# Side-chain swaps in a nanobody against a NIPSNAP protein

Target, a NIPSNAP protein from Prolixibacteraceae: MNLNMRKFLFAFTLVLAFCLTSQAQEDHKASKFENVSYHNIVKIDFKPGTYSRVQEIMKIYMAAGESAGVKGPEVYWLMTGDYDVMFVWTMEGGTADLEWDWSPDDIKWWKALVDNLGSEDKAKELRKEWGSFILKATNEIARKQLN

Starting nanobody, numbered sequentially like the target: QVQLVESGGGLVQAGDSLRLSCAASGRTFRLSADGWFRQALGKEREFVAVINWFLDFEYYTDSVKGRFTISRDNAKNTVYLQMNSLKPEDTAVYYCARSLLVSLDIDNMEKYFDYWGQGTQVTVSS

This is the structural model for those sequences.
Amino acid sequence: MNLNMRKFLFAFTLVLAFCLTSQAQEDHKASKFENVSYHNIVKIDFKPGTYSRVQEIMKIYMAAGESAGVKGPEVYWLMTGDYDVMFVWTMEGGTADLEWDWSPDDIKWWKALVDNLGSEDKAKELRKEWGSFILKATNEIARKQLN
Amino acid sequence: QVQLVESGGGLVQAGDSLRLSCAASGRTFRLSADGWFRQALGKEREFVAVINWFLDFEYYTDSVKGRFTISRDNAKNTVYLQMNSLKPEDTAVYYCARSLLVSLDIDNMEKYFDYWGQGTQVTVSS
């Protein structure tokens, strides 16, 4: 038997072995994604003529976050497309963070906002004003693959 | 799975008030938007009001501004519509609706709502 016949027989044997193993059912294990982070992504389009006031309110919101020691979203002012701004919150507790009504951080932030503005009524009025500027918004939940 | 059940409808006179309730069951997300829609006999369903606390968004169709107030009791997983100064034109079946992830477009509000209640009749006599 020459060398080419041995290579042919070896290759044929390997093909048969793969065919035999392919007839067995694959064992799958339940698993969750690992080395990932989850994010809430919000894009907002505001009413024309409100840009300066929107930015002023955002500074007030960020100052309350600093006072409370609460991490805020990443903010992207969008240069193209149908939306003005994109906010990216990292959900430190994963998707379970979606189940909070008021998270511990929300409570801290709200108290700081009230303190900085001087009353709860002023804080409520500011949030109502913010909401009045919104024409449309989108929300996405995203998984980021980490290294 | 979310289930929505409206209550509080009825027959009232023009100028009266009613408070509609929407009891939700199942999973609740902080990003959810809650809304009220209505459908008068022979007409298409129309948007009435929407609320989401995370975006701090409250919006009303023009015909109900100043008369209707949407609110939410998160502990009870219940949404309310306080309807004051009712008019015969407010006669309709009122539906509550929920979007699990807030996506809002003032010009196309119904598009983003996934769950709907069975409706409650409100009739306003002149």

All structures and binding effects described here were computed, not measured.

## 1. F57L + S103N

In the starting nanobody, F57 in CDR2 rested against target I134, while S103 in CDR3 only grazed target A137, T138 and N139. The mutant was predicted to bind far better and became the template. L57 kept the I134 contact, and N103 packed on T138 and hydrogen-bonded to the N139 backbone. The longer amide plausibly reached this strand better than serine, though neither swap was tested alone.

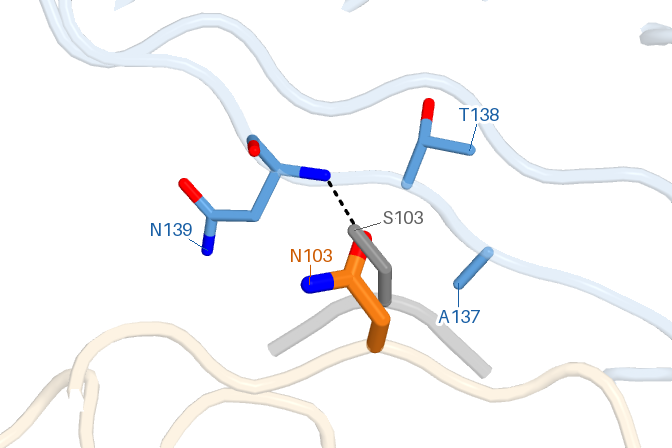
S103N beside target A137, T138 and N139, with the old side chain gray, the new one orange and target residues blue. These views use one predicted model apiece and draw its polar contacts as dashes; the text goes by what most predictions agree on, which may be fewer bonds.

## 2. F29H + R30S + L55M

In CDR1, F29 lay against target L98 and E99, and R30 touched target W100 and D101 and formed a salt bridge with D106. CDR2's L55 brushed several target residues, including I134. These swaps were expected to reduce affinity sharply. No reliable pose emerged, perhaps because CDR1 gave up a hydrophobic ring and a positive charge together.

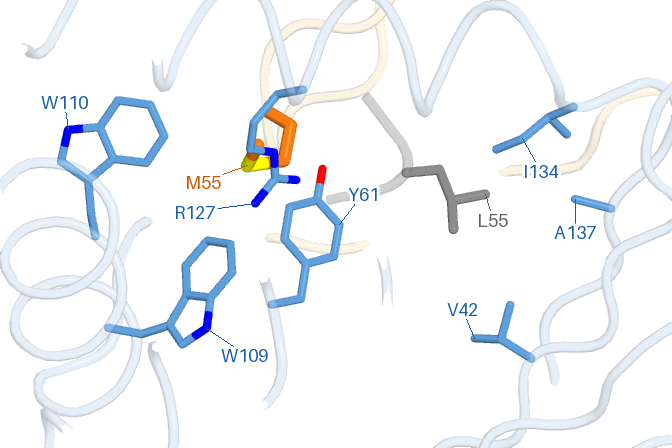
L55M overlaid on the template's pose, near target V42, I134 and A137.

## 3. F54L + V102L + L104Q

CDR2's F54 sat against target V42 and W89. In CDR3, V102 skimmed target N139, and L104 packed on target I134 and made a backbone hydrogen bond with A137. This mutant was expected to be a much weaker binder, and its placement was uncertain. Shrinking F54 and making position 104 polar may both have weakened hydrophobic packing.

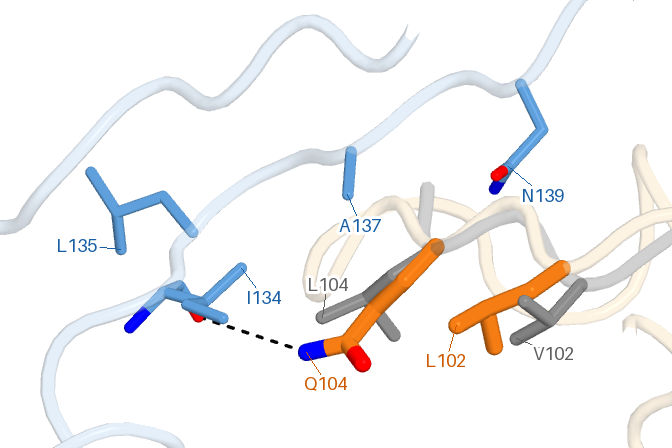
L104Q and V102L near target I134, L135, A137 and N139.

## 4. F29Y + R30G

F29 contacted target L98 and E99, while R30 paired with target D106. The combination was predicted to be harmful. Y29 retained only L98, and G30 made just a backbone hydrogen bond with that residue. Glycine cannot replace arginine's salt bridge or packing, a likely part of the cost.

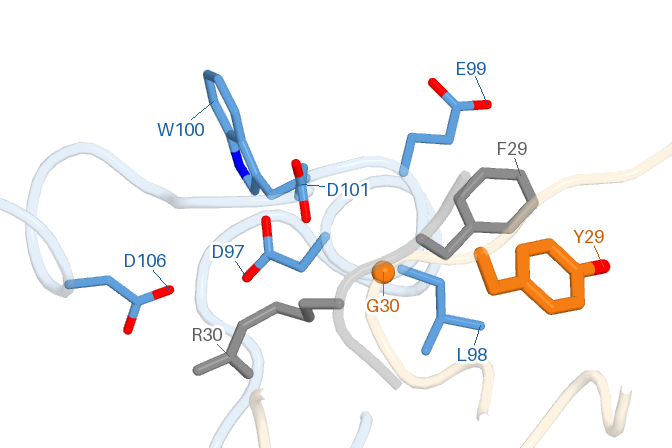
R30G and F29Y near target L98, E99, W100 and D106.

## 5. W53G + D56G + S99P + N103S

CDR2's W53 packed on target W102, D106 and R127, and D56 formed a salt bridge with R127. In CDR3, S99 had no steady partner, while N103 bonded to the target N139 backbone. Much worse binding was predicted, with no dependable pose. Two glycines could have loosened CDR2, and proline could have distorted CDR3.

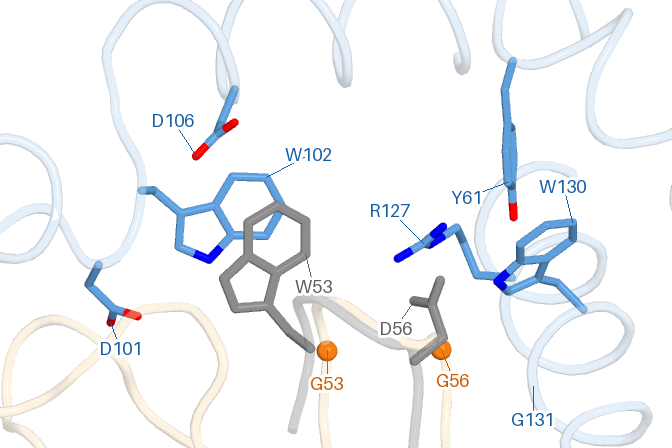
D56G and W53G near target W102, D106, R127 and W130.

## 6. F29D + L55Q

F29 leaned on target L98 and E99, and L55 lightly touched a largely nonpolar target patch including V42, W130 and I134. The pair was predicted to be very harmful, and the complex could not be modelled with confidence. Aspartate may have been repelled by E99, and glutamine probably suited the nonpolar patch poorly.

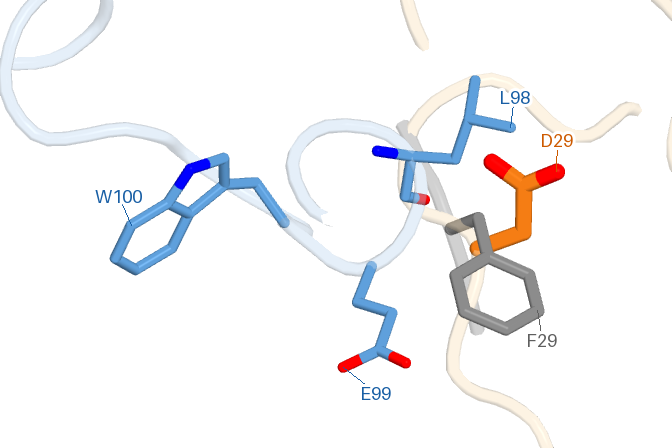
F29D overlaid on the template's pose, beside target L98, E99 and W100.

## 7. F29Y + L55P

Here F29, on target L98 and E99, gained a hydroxyl, and the loosely engaged L55 became proline. The mutant was expected to be a weaker binder. Y29 kept both contacts, but P55 merely grazed target R127, and binder W53 lost its backbone hydrogen bond to that residue. Proline may have bent CDR2 unfavorably.

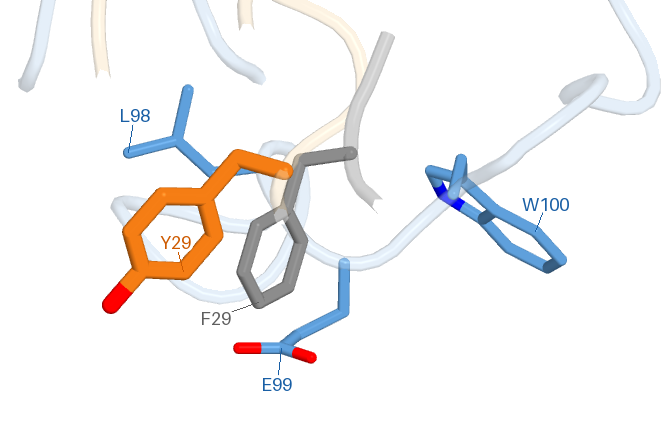
F29Y beside target L98, E99 and W100.

## 8. D56G + L101F + N103E + L104I

D56 paired with target R127, while binder L101 touched target N139 and I141, N103 touched T138, and L104 touched I134. Together the swaps were predicted to be harmless, leaving binding about level, and the template stayed. G56 made a backbone hydrogen bond with target G131, F101 reached L98, and I104 packed on A137. E103 sat near the like-charged target E140, possibly cancelling gains elsewhere.

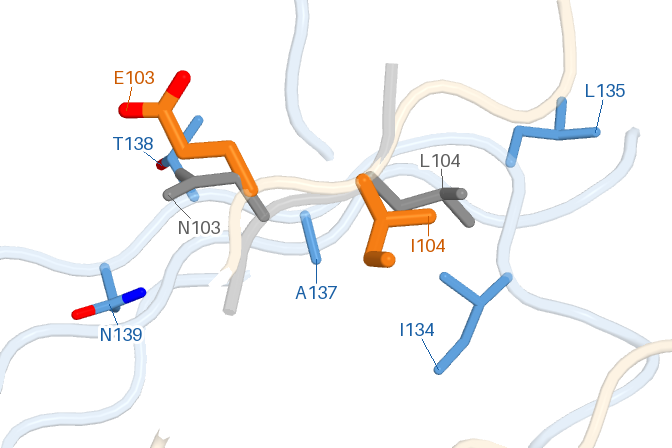
L104I and N103E along target I134 to N139.

## 9. R27E + L31M + W53Y + V102I

In CDR1, R27 grazed target E99 and L31 rested on target N40. W53 packed on target W102, D106 and R127, and V102 hardly reached N139. A large reduction in affinity was expected. Without a trustworthy pose the cause was unclear, although E27 would have brought negative charge toward E99.

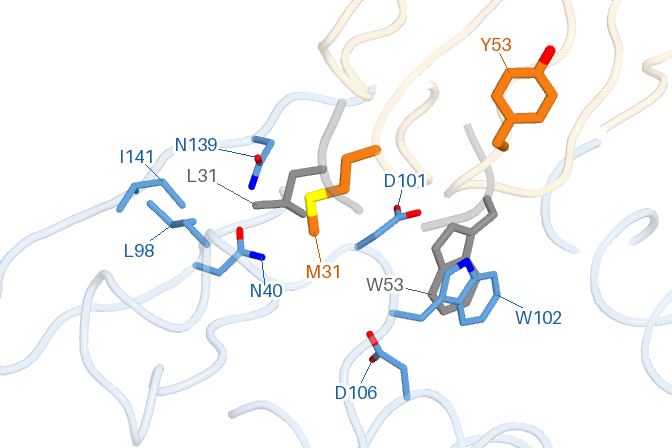
W53Y and L31M near target N40, L98, W102 and D106.

## 10. R30Q + L31F

R30 supplied the salt bridge to target D106, and L31 packed only on target N40. This mutant was predicted to bind far worse. F31 actually touched more of the target, adding L98, N139 and I141, while Q30 offered D106 a neutral hydrogen bond. The lost charge may have outweighed the extra packing, or the ring may have fitted awkwardly.

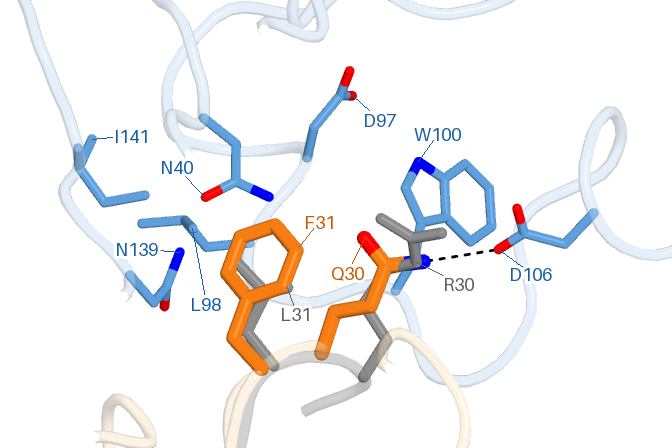
R30Q and L31F near target N40, L98, D106 and I141.

## 11. W53K + L104F + D105Y

W53 lay on target W102, D106 and R127, L104 on target I134, and CDR3's D105 formed a salt bridge with target K136. The swaps were expected to reduce affinity. K53 found a salt bridge with target D101, F104 spread across I134 to K136, and Y105 packed on K136 and T138. These gains perhaps failed to repay the loss of tryptophan's surface and the K136 charge pair.

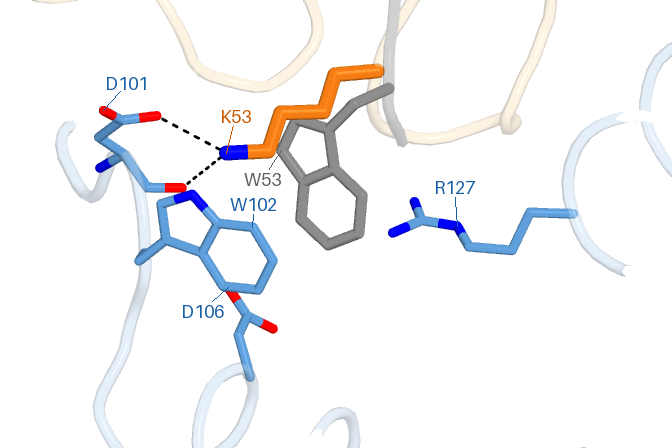
W53K near target D101, W102, D106 and R127.

## 12. R30N + F54L

R30 engaged target W100, D101 and D106, and F54 covered target V42 and W89. A much weaker binder was expected, and no convincing pose was found. Both replacements were smaller and probably could not preserve those contacts, but their separate effects remained unknown.

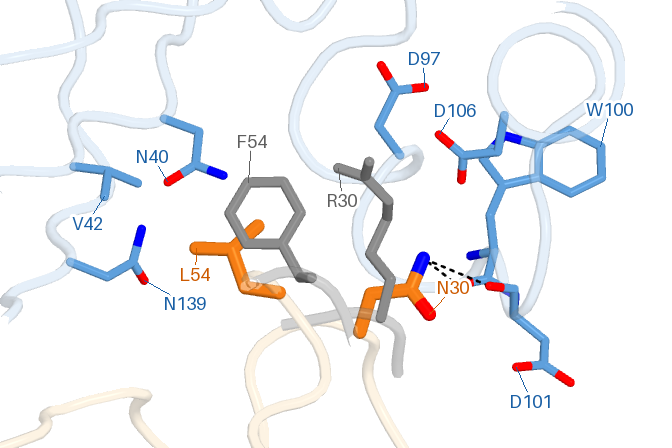
R30N and F54L near target V42, W100, D101 and D106.

## 13. T28G + L31W + L101S + D105G

CDR1's T28 brushed target D101 and L31 met target N40. Binder L101 packed on target N139 and I141, and D105 paired with target K136. The set was predicted to be strongly harmful, with no settled pose. Tryptophan may have crowded its site while the CDR3 swaps removed packing and charge.

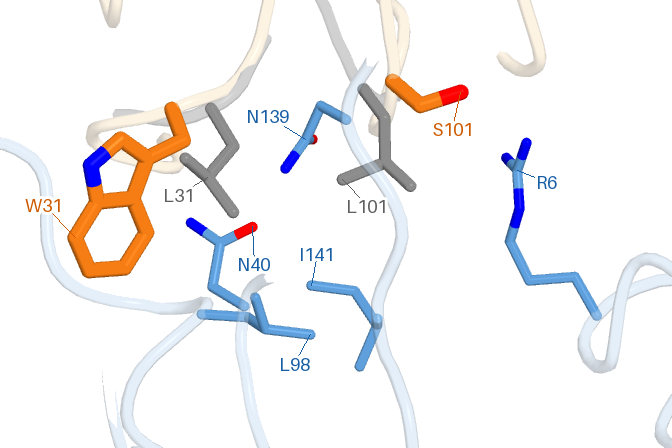
L31W and L101S near target N40, L98, N139 and I141.

## 14. D56G + V102F + L104I

D56 contacted target R127 and W130, V102 scarcely touched target N139, and L104 rested on target I134. This combination was expected to enhance affinity and became the template. F102 packed on target V42, A137 and N139, and I104 kept the backbone bond with A137. G56 gave up the R127 salt bridge, but binder E58 gained one with target K128. Mutant 8 shared the other two swaps, which suggested, without isolating it, that the ring at 102 filled useful space.

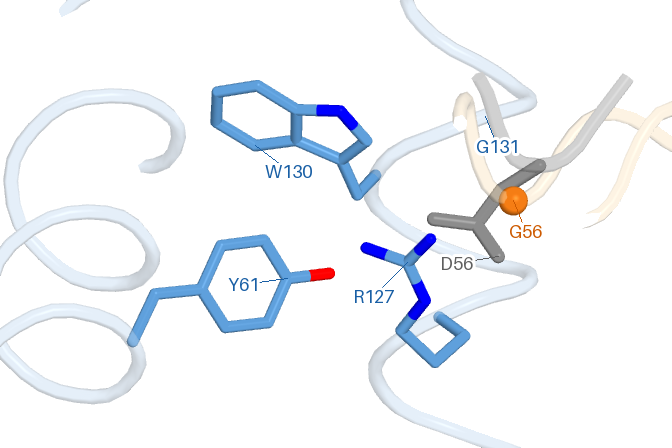
D56G near target R127, W130 and G131.

## 15. R30K + L57D + D105S

R30 still paired with target D106, L57 now just brushed target G131, and D105 lay against target K136. The mutant was predicted to bind much worse. K30 kept the salt bridge and D57 made one with target R127, but S105 largely left K136, the pose shifted, and binder W53 lost its D106 and R127 contacts. The new charge pair may have pulled CDR2 out of place.

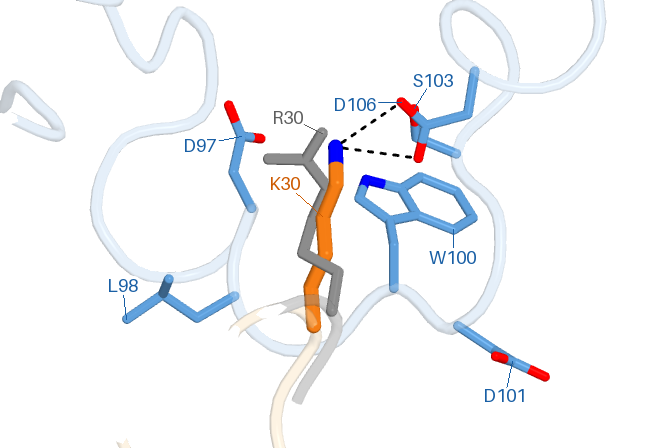
R30K near target L98, W100, D101 and D106.

## 16. L101F + N103K

Binder L101 only skimmed target L98 and I141, while N103 packed on target T138. Worse binding was predicted. Yet F101 packed on both its neighbors, and K103 formed a salt bridge with target E140. The local contacts did not explain the result, though binder F29 and R30 both lost contacts in CDR1.

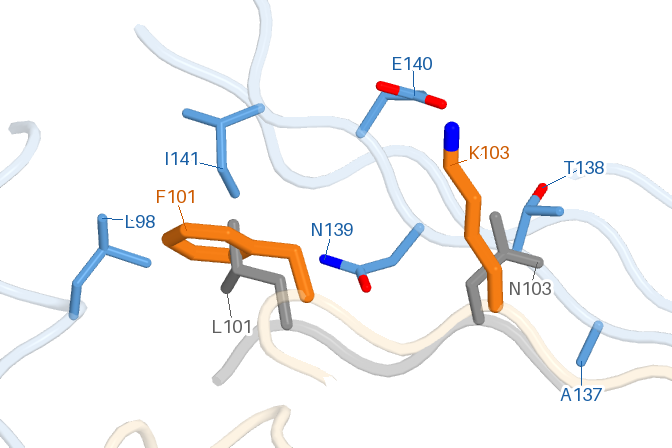
L101F and N103K near target L98, T138, E140 and I141.

## 17. N52L + W53E + L101F + D114E

N52 in CDR2 and D114 in CDR3 had no steady target partners. W53 packed on target D106 and made a backbone hydrogen bond to R127, and L101 grazed target L98 and I141. This mutant was expected to be a stronger binder and became the template. E53 kept the R127 bond, F101 packed on L98 and I141, and L52 and E114 stayed out of contact. Binder L55 gained target I44 and L57 regained I134, so CDR2 may have seated better, though no single swap could be credited.

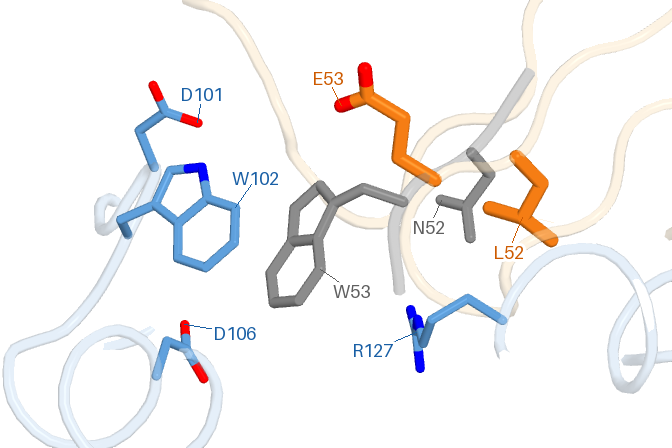
W53E and N52L near target D101, W102, D106 and R127.

## 18. G56D + F101Y + I106W

G56 lightly touched target R127, K128 and G131, F101 packed on target L98 and I141, and CDR3's I106 held target L135 through packing and a backbone-to-backbone bond. The swaps were expected to reduce affinity greatly. D56 restored the R127 salt bridge, but Y101 lost I141, and W106 replaced the backbone pairing with a side-chain hydrogen bond. The bulky indole may have disturbed CDR3's alignment with the target strand.

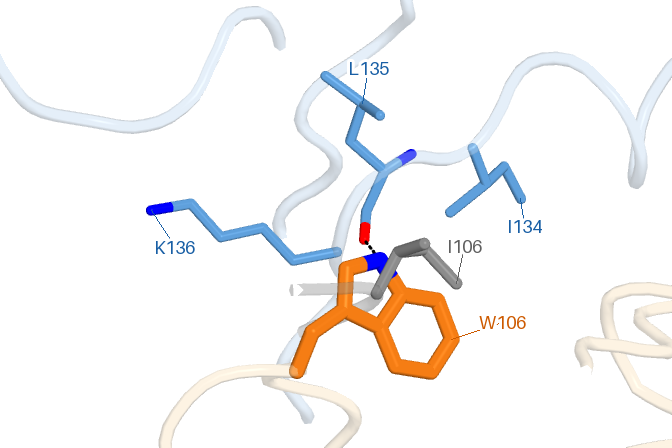
I106W beside target I134, L135 and K136.

## What the predictions favor

Mutant 17 was the best overall, with a confidently modelled interface and far better predicted binding than the start. It carried N52L + W53E + D56G + F57L + L101F + V102F + S103N + L104I + D114E.

Its sequence: QVQLVESGGGLVQAGDSLRLSCAASGRTFRLSADGWFRQALGKEREFVAVILEFLGLEYYTDSVKGRFTISRDNAKNTVYLQMNSLKPEDTAVYYCARSLFFNIDIDNMEKYFEYWGQGTQVTVSS

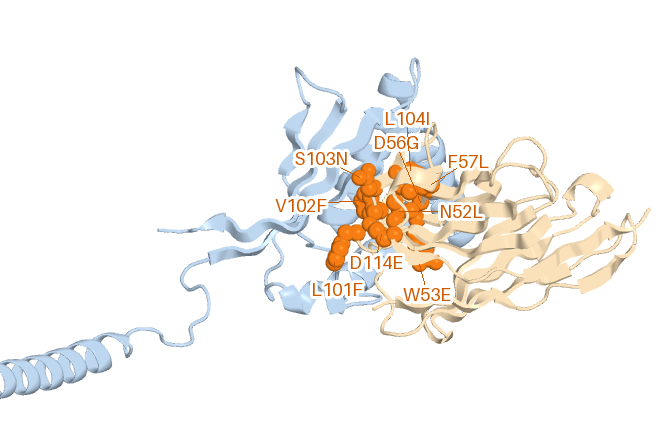
The whole final complex, with the target pale blue, the binder pale orange and side chains that differ from the start as orange spheres.

The predictions favor a CDR3 lying along the target strand, with binder positions 102, 104 and 106 bonding backbone to backbone with target N139, A137 and L135. Phenylalanines at 101 and 102 cover target L98, I141 and V42, isoleucines suit 104 and 106, and D105 sits against target K136. Neutral asparagine is the best-supported choice at 103.

In CDR2, they favor F54 on target W89 and leucines at 55 and 57 around target I134. Glycine fits at 56, with E58 pairing with target K128, and position 53 does not need a ring. In CDR1, R27 and R30 complement target E99 and D106, while L31 rests on target N40.

Every mutant that replaced F29, R30, L31, F54, L55 or D105 was predicted to bind worse, so these are best left alone, although all were changed alongside other residues. The predictions also caution against polar residues on the hydrophobic patches, proline in these loops and tryptophan at 106. An extra salt bridge repeatedly accompanied weaker predicted binding, so it is no reason by itself to keep a swap.